# Mutating a nanobody against Cas2

The target was the CRISPR-associated endoribonuclease Cas2 from the TACK group.

Target sequence: MPGCIMYVIVAFDVSEENVRGRLRRFLRSLGLSMVNRSVYAGVGGQNIAEEIREKVREIVGERDSVFIILVQEHEYLRATICTNMDCKKIEEISYDIV

Starting nanobody, numbered sequentially along the chain: EVQLLESGGGEVQPGGSLRLSCAASGFTFSDNYMSWYRQAPGKQREWVSTITLYGNALYAESVKGRFTISRDNAKNTLYLQMSSLRAEDTAVYYCAKSKNGLLIRNEANVAYWGQGTLVTVKP

Structure prediction before any mutation:
């Protein structure tokens, strides 16, 4: 699939802080970065998504859940991050401030 | 202090090959996306290639099949193997360290730039 860059987006609802911390560290080890406290994103395809699914099965409890989606770059670049003040596209945010 | 030091630029005939190197220090190299950008005279700097910290390589369409990005985490060194060089590849090539993994091929996500190394493909 020439020219097709894929992003993986991971949103999690995990109540145990210890497990959340382990999940965050794992996601960072795959090159994902924080969009907000419960959402990580980064370049990746099916292989990265599968690694995440395996880790979730290993560490996440019965009452928790993790949402994983693969999108094409053109779709990802349309993502909007909103606060009570404004909404900005992912390209417009400061990466040093979240 | 973050430093990125490129080397390996030079003059080459069309169809020739060069290997660029970028020696990195001042940060944990293995934890970071690393990229090559280039700037031809009078043009905007453009993205060439990115290698993820997981080892996956991504390329601009204009260089696919001719350039290979790689990294040696033990040596804190980024490489760009260029082959089948063309006149339009003439540019200053920059090593770049990304801020994070949220964007690739966008200069806004570059935290630090190297000094650049000139590649000239002679007519």
């Amino acid at each position: 699939m020439p020219g097709c860059i894929m992003y993986v987006i991971v949103a999690f609802d995990v109540s145990e802080e210890n497990v959340r911390g382990r999940l965050r560290r794992f996601l960072r080890s795959l090159g994902l970065s924080m969009v907000n406290r419960s959402v990580y994103a980064g370049v990746g395809g099916q292989n990265i998504a599968e690694e995440i699914r395996e880790k979730v099965r290993e560490i996440v409890g019965e009452r928790d859940s993790v949402f994983i989606i693969l999108v094409q770059e053109h779709e990802y670049l349309r993502a909007t991050i909103c606060t009570n003040m404004d909404c900005k596209k992912i390209e417009e945010i400061s990466y040093d401030i979240v | 202090e973050v430093q990125l030091l490129e080397s390996g630029g030079g003059e080459v005939q069309p169809g020739g090959s060069l290997r660029l190197s970028c020696a990195a220090s001042g940060f944990t190299f293995s934890d970071n996306y690393m990229s090559w950008y280039r700037q031809a005279p009078g043009k905007q700097r453009e993205w060439v290639s990115t290698i993820t910290l997981y080892g996956n390589a991504l390329y601009a369409e204009s260089v696919k099949g001719r350039f290979t990005i790689s990294r040696d985490n033990a040596k804190n060194t980024l490489y760009l193997q260029m082959s089948s060089l063309r006149a339009e590849d003439t540019a200053v090539y920059y090593c770049a360290k990304s801020k994070n993994g949220l964007l690739i091929r966008n200069e806004a996500n570059v935290a630090y730039w190297g000094q650049g190394t000139l590649v000239t493909v002679k007519p």

Every structure and effect described here was predicted by computation, and none was measured.

## Candidate 1: Y33H/I104L

The starting nanobody served as the first template, the best design so far. Its CDR1 residue Tyr33 lay against target Gly31 and Val43 and hydrogen-bonded to the Gly31 backbone. Ile104 in CDR3 touched target Ile5 and bonded through its backbone to Tyr7.

Together, Y33H and I104L were predicted to diminish binding. No reliable complex emerged, and the pair was dropped. Histidine may have been too short to replace tyrosine, but neither mutation was tested alone.

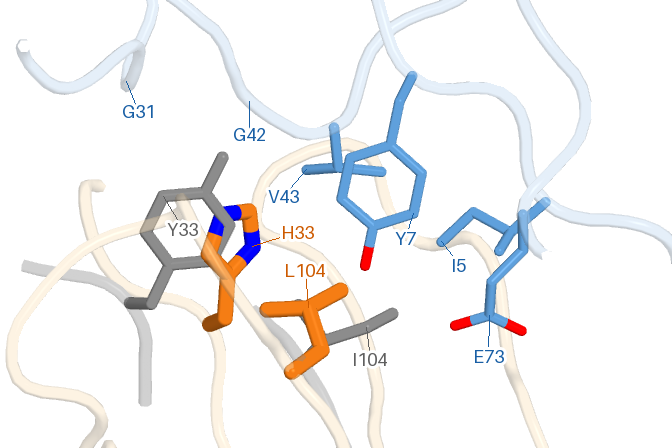
Y33H/I104L near target Ile5, Tyr7, Gly31 and Val43, with old side chains gray, new ones orange and target residues blue. The close-ups each come from a single predicted structure, whose polar contacts are dashed; some don't hold up in repeat predictions, and the text doesn't count them.

## Candidate 2: T52S

T52S removed a methyl group from CDR2 residue Thr52, which only grazed target Val43. The mutation was predicted to diminish binding, so the template stood. The nanobody could not be placed with confidence, and so faint an original contact offered little explanation.

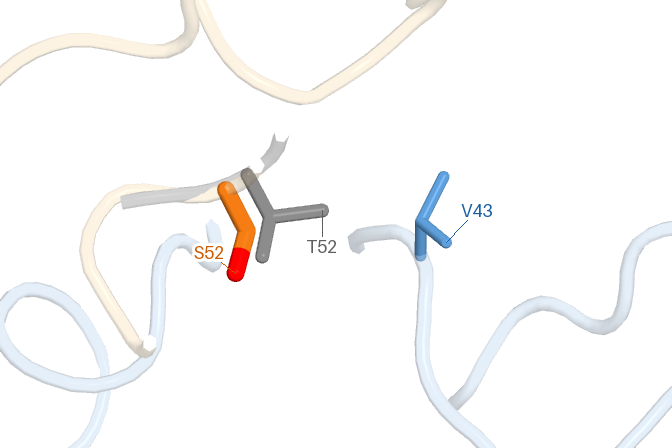
T52S beside target Val43.

## Candidate 3: D31S/L53N

Asp31 in CDR1, which had no stable contact with Cas2, became serine. Leu53 in CDR2, which rested on target Gly31, became asparagine.

This pair was predicted to boost binding and became the template. Ser31 remained unengaged, whereas Asn53 hydrogen-bonded to the backbone of target Ser29 and Gly31. Nanobody Thr52 also settled against target Val43, and Leu58 against target Ile5. An amide probably suited the exposed backbone at the end of a target helix better than a hydrocarbon did, although this candidate could not separate the mutations.

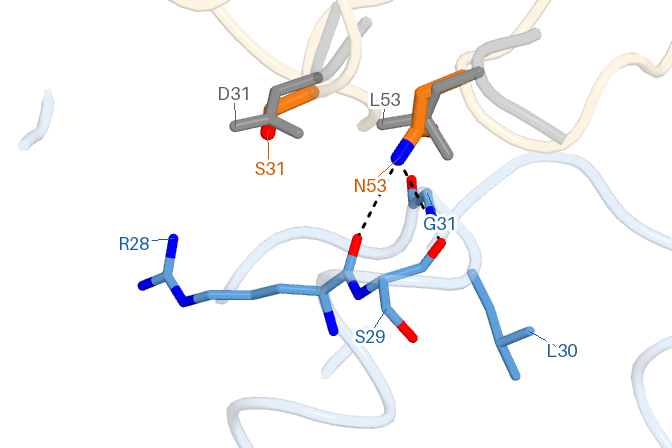
D31S/L53N with target Arg28, Ser29, Leu30 and Gly31.

## Candidate 4: I104A

I104A trimmed a CDR3 residue that leaned on target Ile5 and made a backbone hydrogen bond to Tyr7. Predicted binding was essentially unchanged, and isoleucine was retained. Alanine preserved both interactions, while nanobody Asn106 gained a hydrogen bond to target Glu91. The backbone at position 104 seemed to matter more than side-chain bulk.

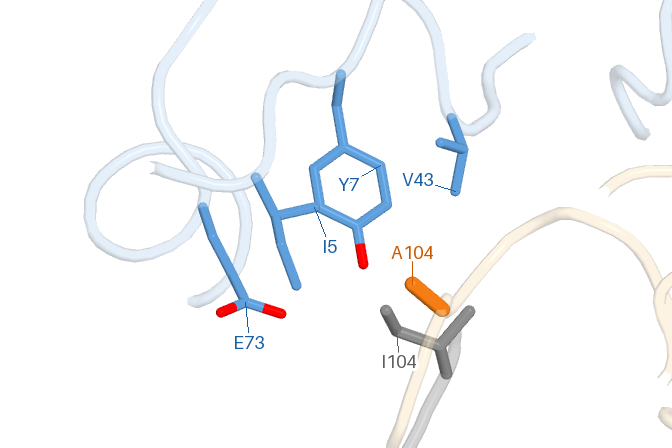
I104A near target Ile5, Tyr7, Val43 and Glu73.

## Candidate 5: L102W

Tryptophan replaced Leu102 in CDR3, which nestled against target Ser33 and Ala41 while its backbone bonded to Tyr76. L102W was predicted to diminish binding sharply and was discarded. With no convincing bound arrangement to inspect, one plausible reading was that the indole fitted poorly against these target strands.

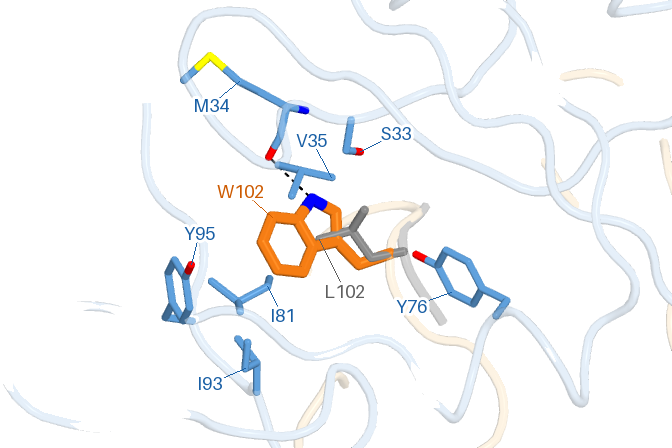
L102W among target Ser33, Met34, Val35 and Tyr76.

## Candidate 6: T52S

T52S was tried again, now on the D31S/L53N template, where Thr52 pressed against target Val43.

Here the mutation was predicted to boost binding, and it was carried forward. Ser52 made no lasting target contact, so direct interactions did not explain the gain. Losing the methyl may have let CDR2 settle differently once its neighbor was asparagine. The contrast with Candidate 2 showed that a mutation's predicted effect could depend on its background.

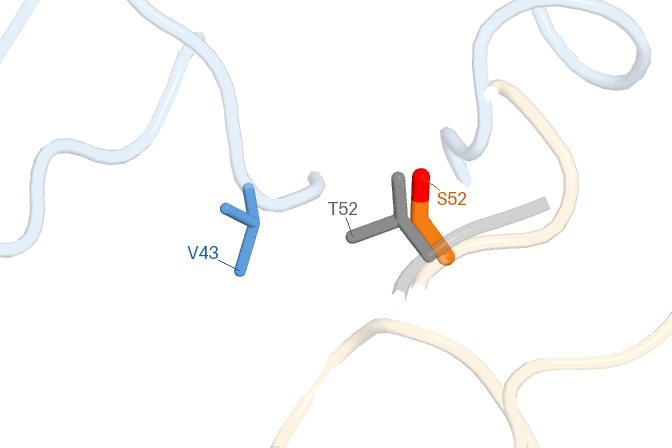
T52S and nearby target Val43.

## Candidate 7: N100Y

N100Y put an aromatic ring in place of CDR3 Asn100, which contacted target Ile97. Predicted binding was greatly diminished, and the template was kept. No dependable complex was obtained. The ring may have crowded the target's C-terminal stretch or disturbed the shape of CDR3.

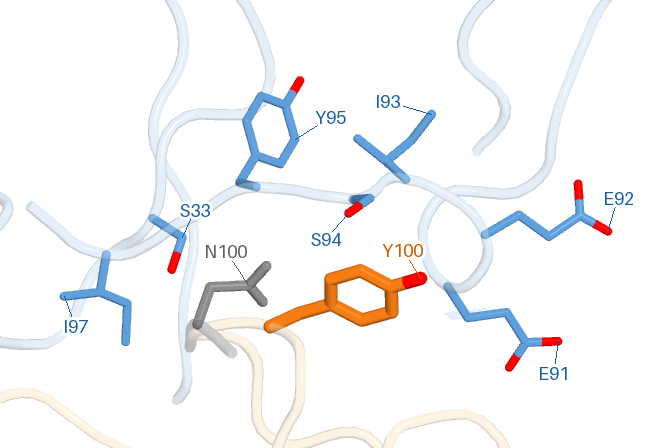
N100Y near target Ile93, Tyr95 and Ile97.

## Candidate 8: Y33L/L102V

Nanobody Tyr33 became leucine and Leu102 became valine. The tyrosine had covered target Gly31 and Val43, hydrogen-bonding to both backbones, while Leu102 had engaged target Ser33, Ala41 and Tyr76.

The combination was predicted to diminish binding severely and was set aside without a trustworthy structure. Leucine lacked tyrosine's hydroxyl and valine lacked leucine's reach, so either mutation, or both, could have been responsible.

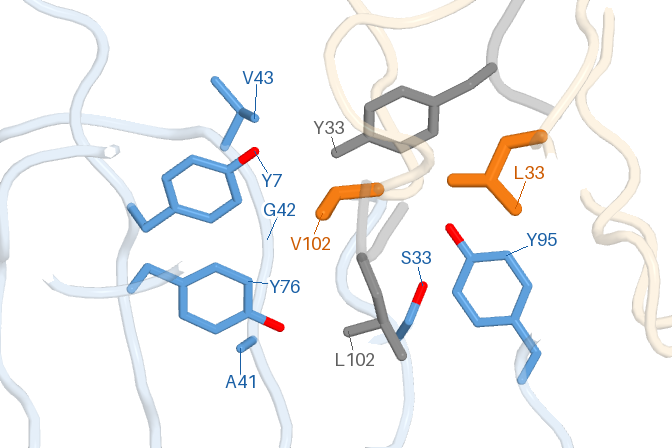
Y33L/L102V with target Ser33, Ala41, Val43 and Tyr76.

## Candidate 9: G101S/L102K

These mutations altered adjacent CDR3 residues. Gly101 bonded through its backbone to target Ser33, and Leu102 sat on Ser33 and Ala41 with its backbone bond to Tyr76.

Modelled binding diminished steeply, and neither mutation was kept. The binding geometry was left uncertain. Serine might have restricted a turn that needed glycine, or lysine might have buried an unpaired charge.

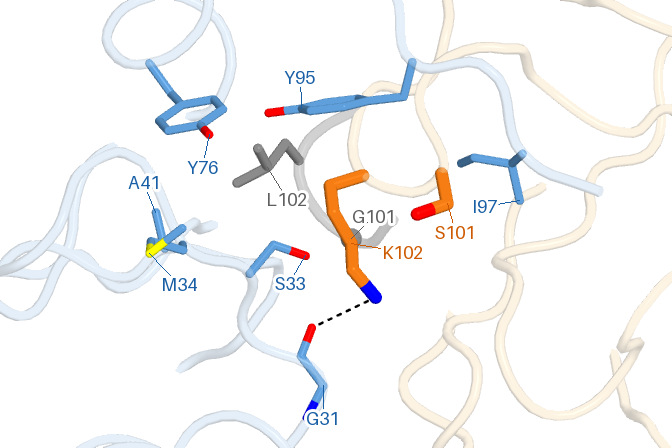
G101S/L102K beside target Ser33, Ala41 and Tyr76.

## Candidate 10: N53Q

In this template, nanobody Asn53 hydrogen-bonded to the backbone of target Arg28. N53Q kept the amide but moved it outward by one methylene.

The extension was predicted to diminish binding greatly, so asparagine stayed. No well-defined complex resulted. The likeliest inference was that the amide's reach mattered as well as its chemistry.

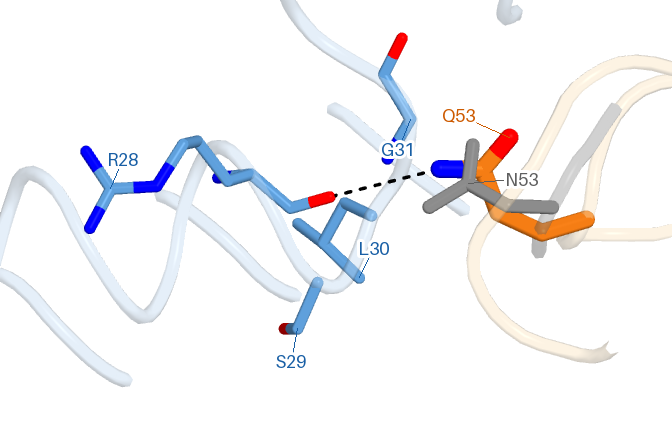
N53Q alongside target Arg28 through Gly31.

## Candidate 11: N56F

Phenylalanine replaced CDR2 Asn56, which brushed target Val43, Gly44 and Ile48. N56F was predicted to diminish binding strongly and was not adopted. Yet Phe56 lay against Val43 and Gly44, and nanobody Arg105 gained packing with target Glu73. These added contacts did not account for the loss.

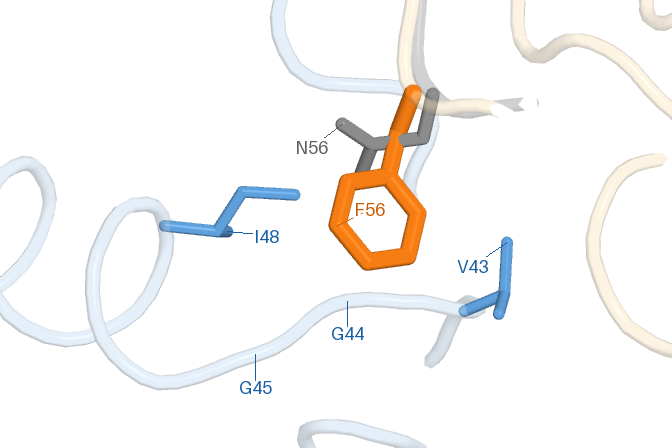
N56F near target Val43, Gly44, Gly45 and Ile48.

## Candidate 12: L102N

L102N placed a polar group of similar size where nanobody Leu102 met target Ser33 and Ala41 and bonded to Tyr76. A large drop in predicted binding followed, leaving the template unchanged.

Asn102 still touched those residues, formed hydrogen bonds to Tyr76 and the Ala41 backbone, and bonded through its own backbone to target Tyr7. Nanobody Asn32 and Asn100 gained bonds to the backbones of target Ile97 and Ile93, respectively. However, the backbone bonds from nanobody Gly101 to Ser33 and from Ile104 to Tyr7 disappeared. The new network probably came at the cost of the loop's original seating.

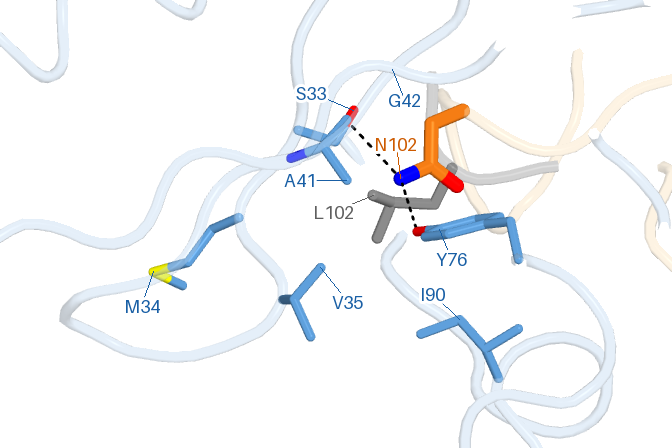
L102N among target Ser33, Ala41 and Tyr76.

## Candidate 13: N53L

N53L restored the starting leucine in place of the nanobody asparagine that bonded to the backbone of target Arg28. The reversal was predicted to diminish binding substantially and was rejected. Leu53 rested on target Gly31 again, with no hydrogen bond. This single mutation supported the idea that Asn53 had contributed to the gain in Candidate 3.

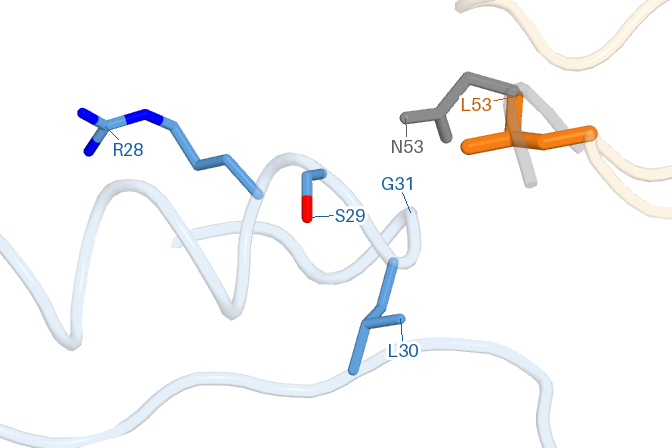
N53L with target Arg28, Ser29, Leu30 and Gly31.

## Candidate 14: L58V

L58V shortened CDR2 Leu58, which spanned target Ile5 and Val43. Valine was predicted to boost binding, and this candidate became the template.

Val58 kept only the Ile5 contact, and nanobody framework residue Trp47 now reached Ile5 as well. The smaller side chain may have let the framework approach this hydrophobic spot more closely.

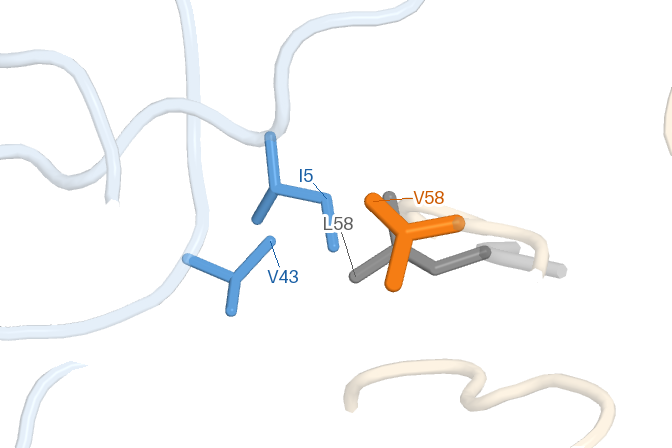
L58V beside target Ile5 and Val43.

## Candidate 15: L102Y

Tyrosine replaced nanobody Leu102, still seated on target Ser33 and Ala41 and bonded to Tyr76. The mutation was predicted to diminish binding, so leucine remained.

Tyr102 kept those interactions and also reached target Val35, Ile90 and Ile97, while nanobody Arg105 gained contact with target Ile5. The wider footprint did not explain the decline, though strain or burial of the hydroxyl might have offset it.

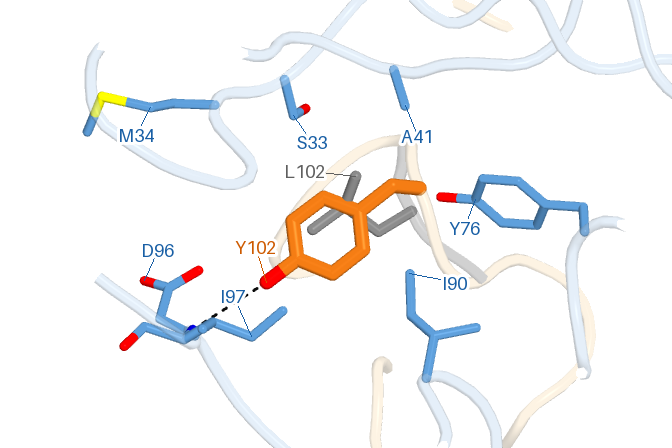
L102Y near target Ser33, Ala41, Tyr76, Ile90 and Ile97.

## Candidate 16: N53I

N53I exchanged the nanobody amide that bonded to the target Arg28 backbone for a branched hydrocarbon. Computed binding fell heavily, and the candidate was dropped. It gave no credible bound structure. Like leucine, isoleucine could offer no side-chain hydrogen bond, which probably contributed.

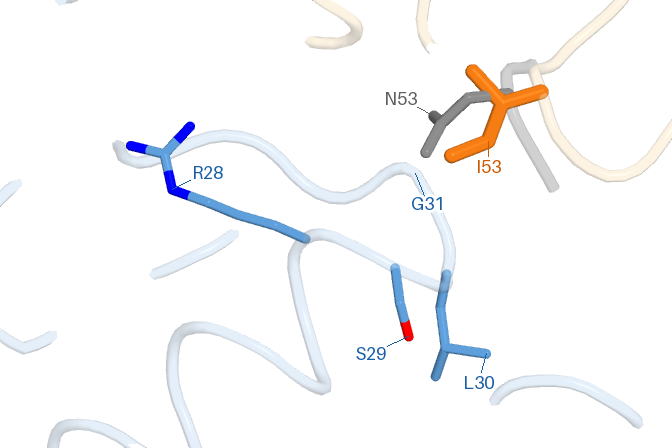
N53I next to target Arg28 through Gly31.

## Candidate 17: N56F/A108G

N56F was paired with A108G on the Val58 template. Nanobody Asn56 lightly touched target Val43, Gly44, Asn47 and Ile48, and Ala108 in CDR3 skimmed target Tyr95.

The pair left predicted binding about level and was not carried forward. Phe56 lay across target Val43, Gly44, Gly45 and Ile48, while Gly108 still skimmed Tyr95. Nanobody Arg105 gained contact with target Ile5, but framework Lys64 lost its bond to the target Gly3 backbone. The milder result than in Candidate 11 could have reflected Val58, Gly108 or both.

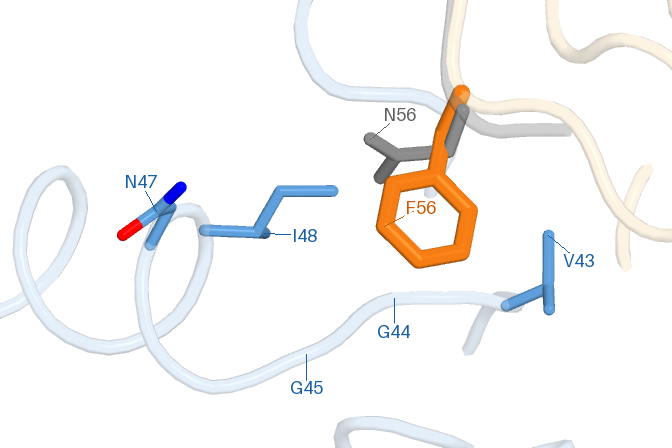
N56F with target Val43, Gly44, Gly45, Asn47 and Ile48.

## Candidate 18: Y33F/Y54R

Y33F removed the hydroxyl from nanobody Tyr33, which bonded to the backbones of target Gly31 and Val43. Y54R replaced a CDR2 tyrosine that rested on target Leu30 and Ile48 and hydrogen-bonded to Glu51.

Together they were predicted to diminish binding sharply, and both tyrosines stayed. Phe33 kept its packing but lost the hydrogen bonds. Arg54 formed a salt bridge with Glu51 and touched Leu30, but no longer Ile48. Nanobody Asn53 gained a bond to the target Ser29 backbone, while Lys64 lost its bond to target Gly3. The new interactions apparently failed to repay the losses, though neither mutation could be singled out.

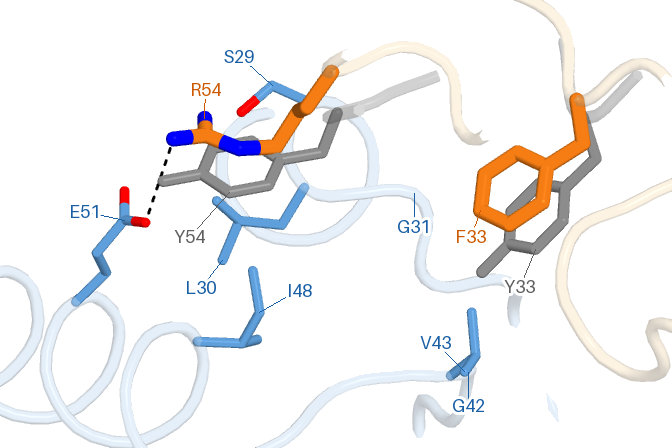
Y33F/Y54R among target Leu30, Gly31, Val43, Ile48 and Glu51.

## Candidate 19: A108G

A108G alone removed the methyl of nanobody Ala108, which made only glancing contact with target Tyr95. It was predicted neither to boost nor to diminish binding appreciably, and the template was retained. Gly108 had no persistent target contact, suggesting a peripheral position.

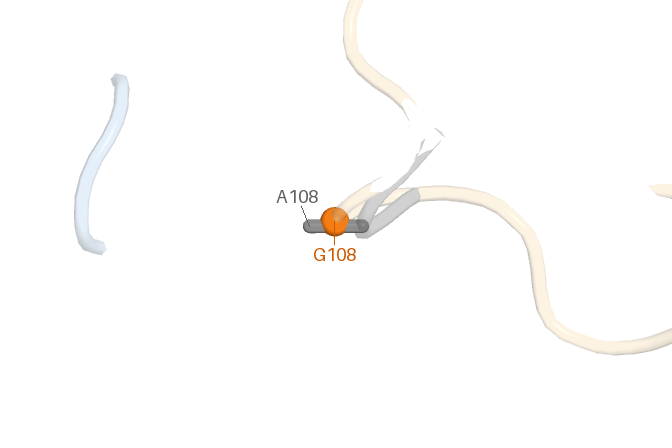
A108G, with no target residue close enough to be drawn.

## The final design

The best design was Candidate 14, carrying D31S/T52S/L53N/L58V. Together these mutations were predicted to boost binding greatly over the starting nanobody, although the interface was modelled with only moderate confidence.

Final sequence: EVQLLESGGGEVQPGGSLRLSCAASGFTFSSNYMSWYRQAPGKQREWVSTISNYGNAVYAESVKGRFTISRDNAKNTLYLQMSSLRAEDTAVYYCAKSKNGLLIRNEANVAYWGQGTLVTVKP

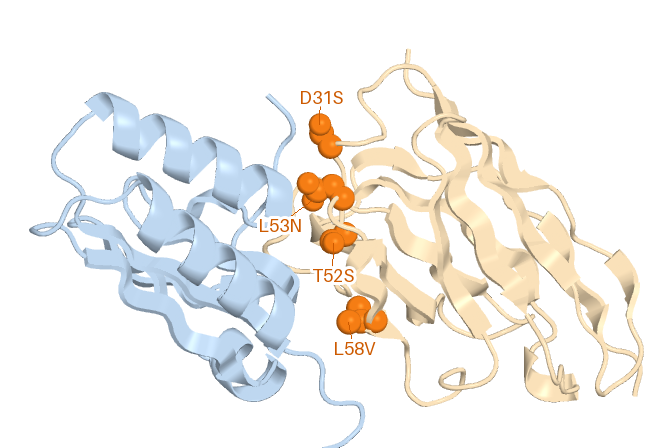
The final complex, with Cas2 pale blue, the nanobody pale orange and the side chains of D31S/T52S/L53N/L58V as orange spheres.

## What the predictions favored against Cas2

The predictions favored hydrogen bonds involving backbone atoms, supported by closely fitted hydrophobic packing. In CDR3, the backbones of Gly101, Leu102 and Ile104 bonded to target Ser33, Tyr76 and Tyr7, respectively. Leucine was preferred at 102 over both aromatic replacements and asparagine, whereas 104 tolerated alanine. Nanobody Lys99 lay on target Tyr95 and Ile97, Leu103 met target Glu91, and Arg105 paired with target Glu73, though none of these was mutated.

In CDR1 and CDR2, the favored design kept Tyr33 and Tyr54, each combining ring packing with hydrogen bonding, but their replacements were only tested in pairs. Position 53 called for asparagine's short amide facing the backbone around target Arg28. Smaller side chains were favored at 58, where valine shared target Ile5 with Trp47, and at 52, where serine helped only after D31S/L53N.

The predictions argued against longer or hydrophobic residues at 53, tyrosine at 100 and every tested replacement of Leu102. Phenylalanine at 56 brought no benefit in either setting. On this surface, they favored a precise fit over added bulk, even when the bulk made more contacts.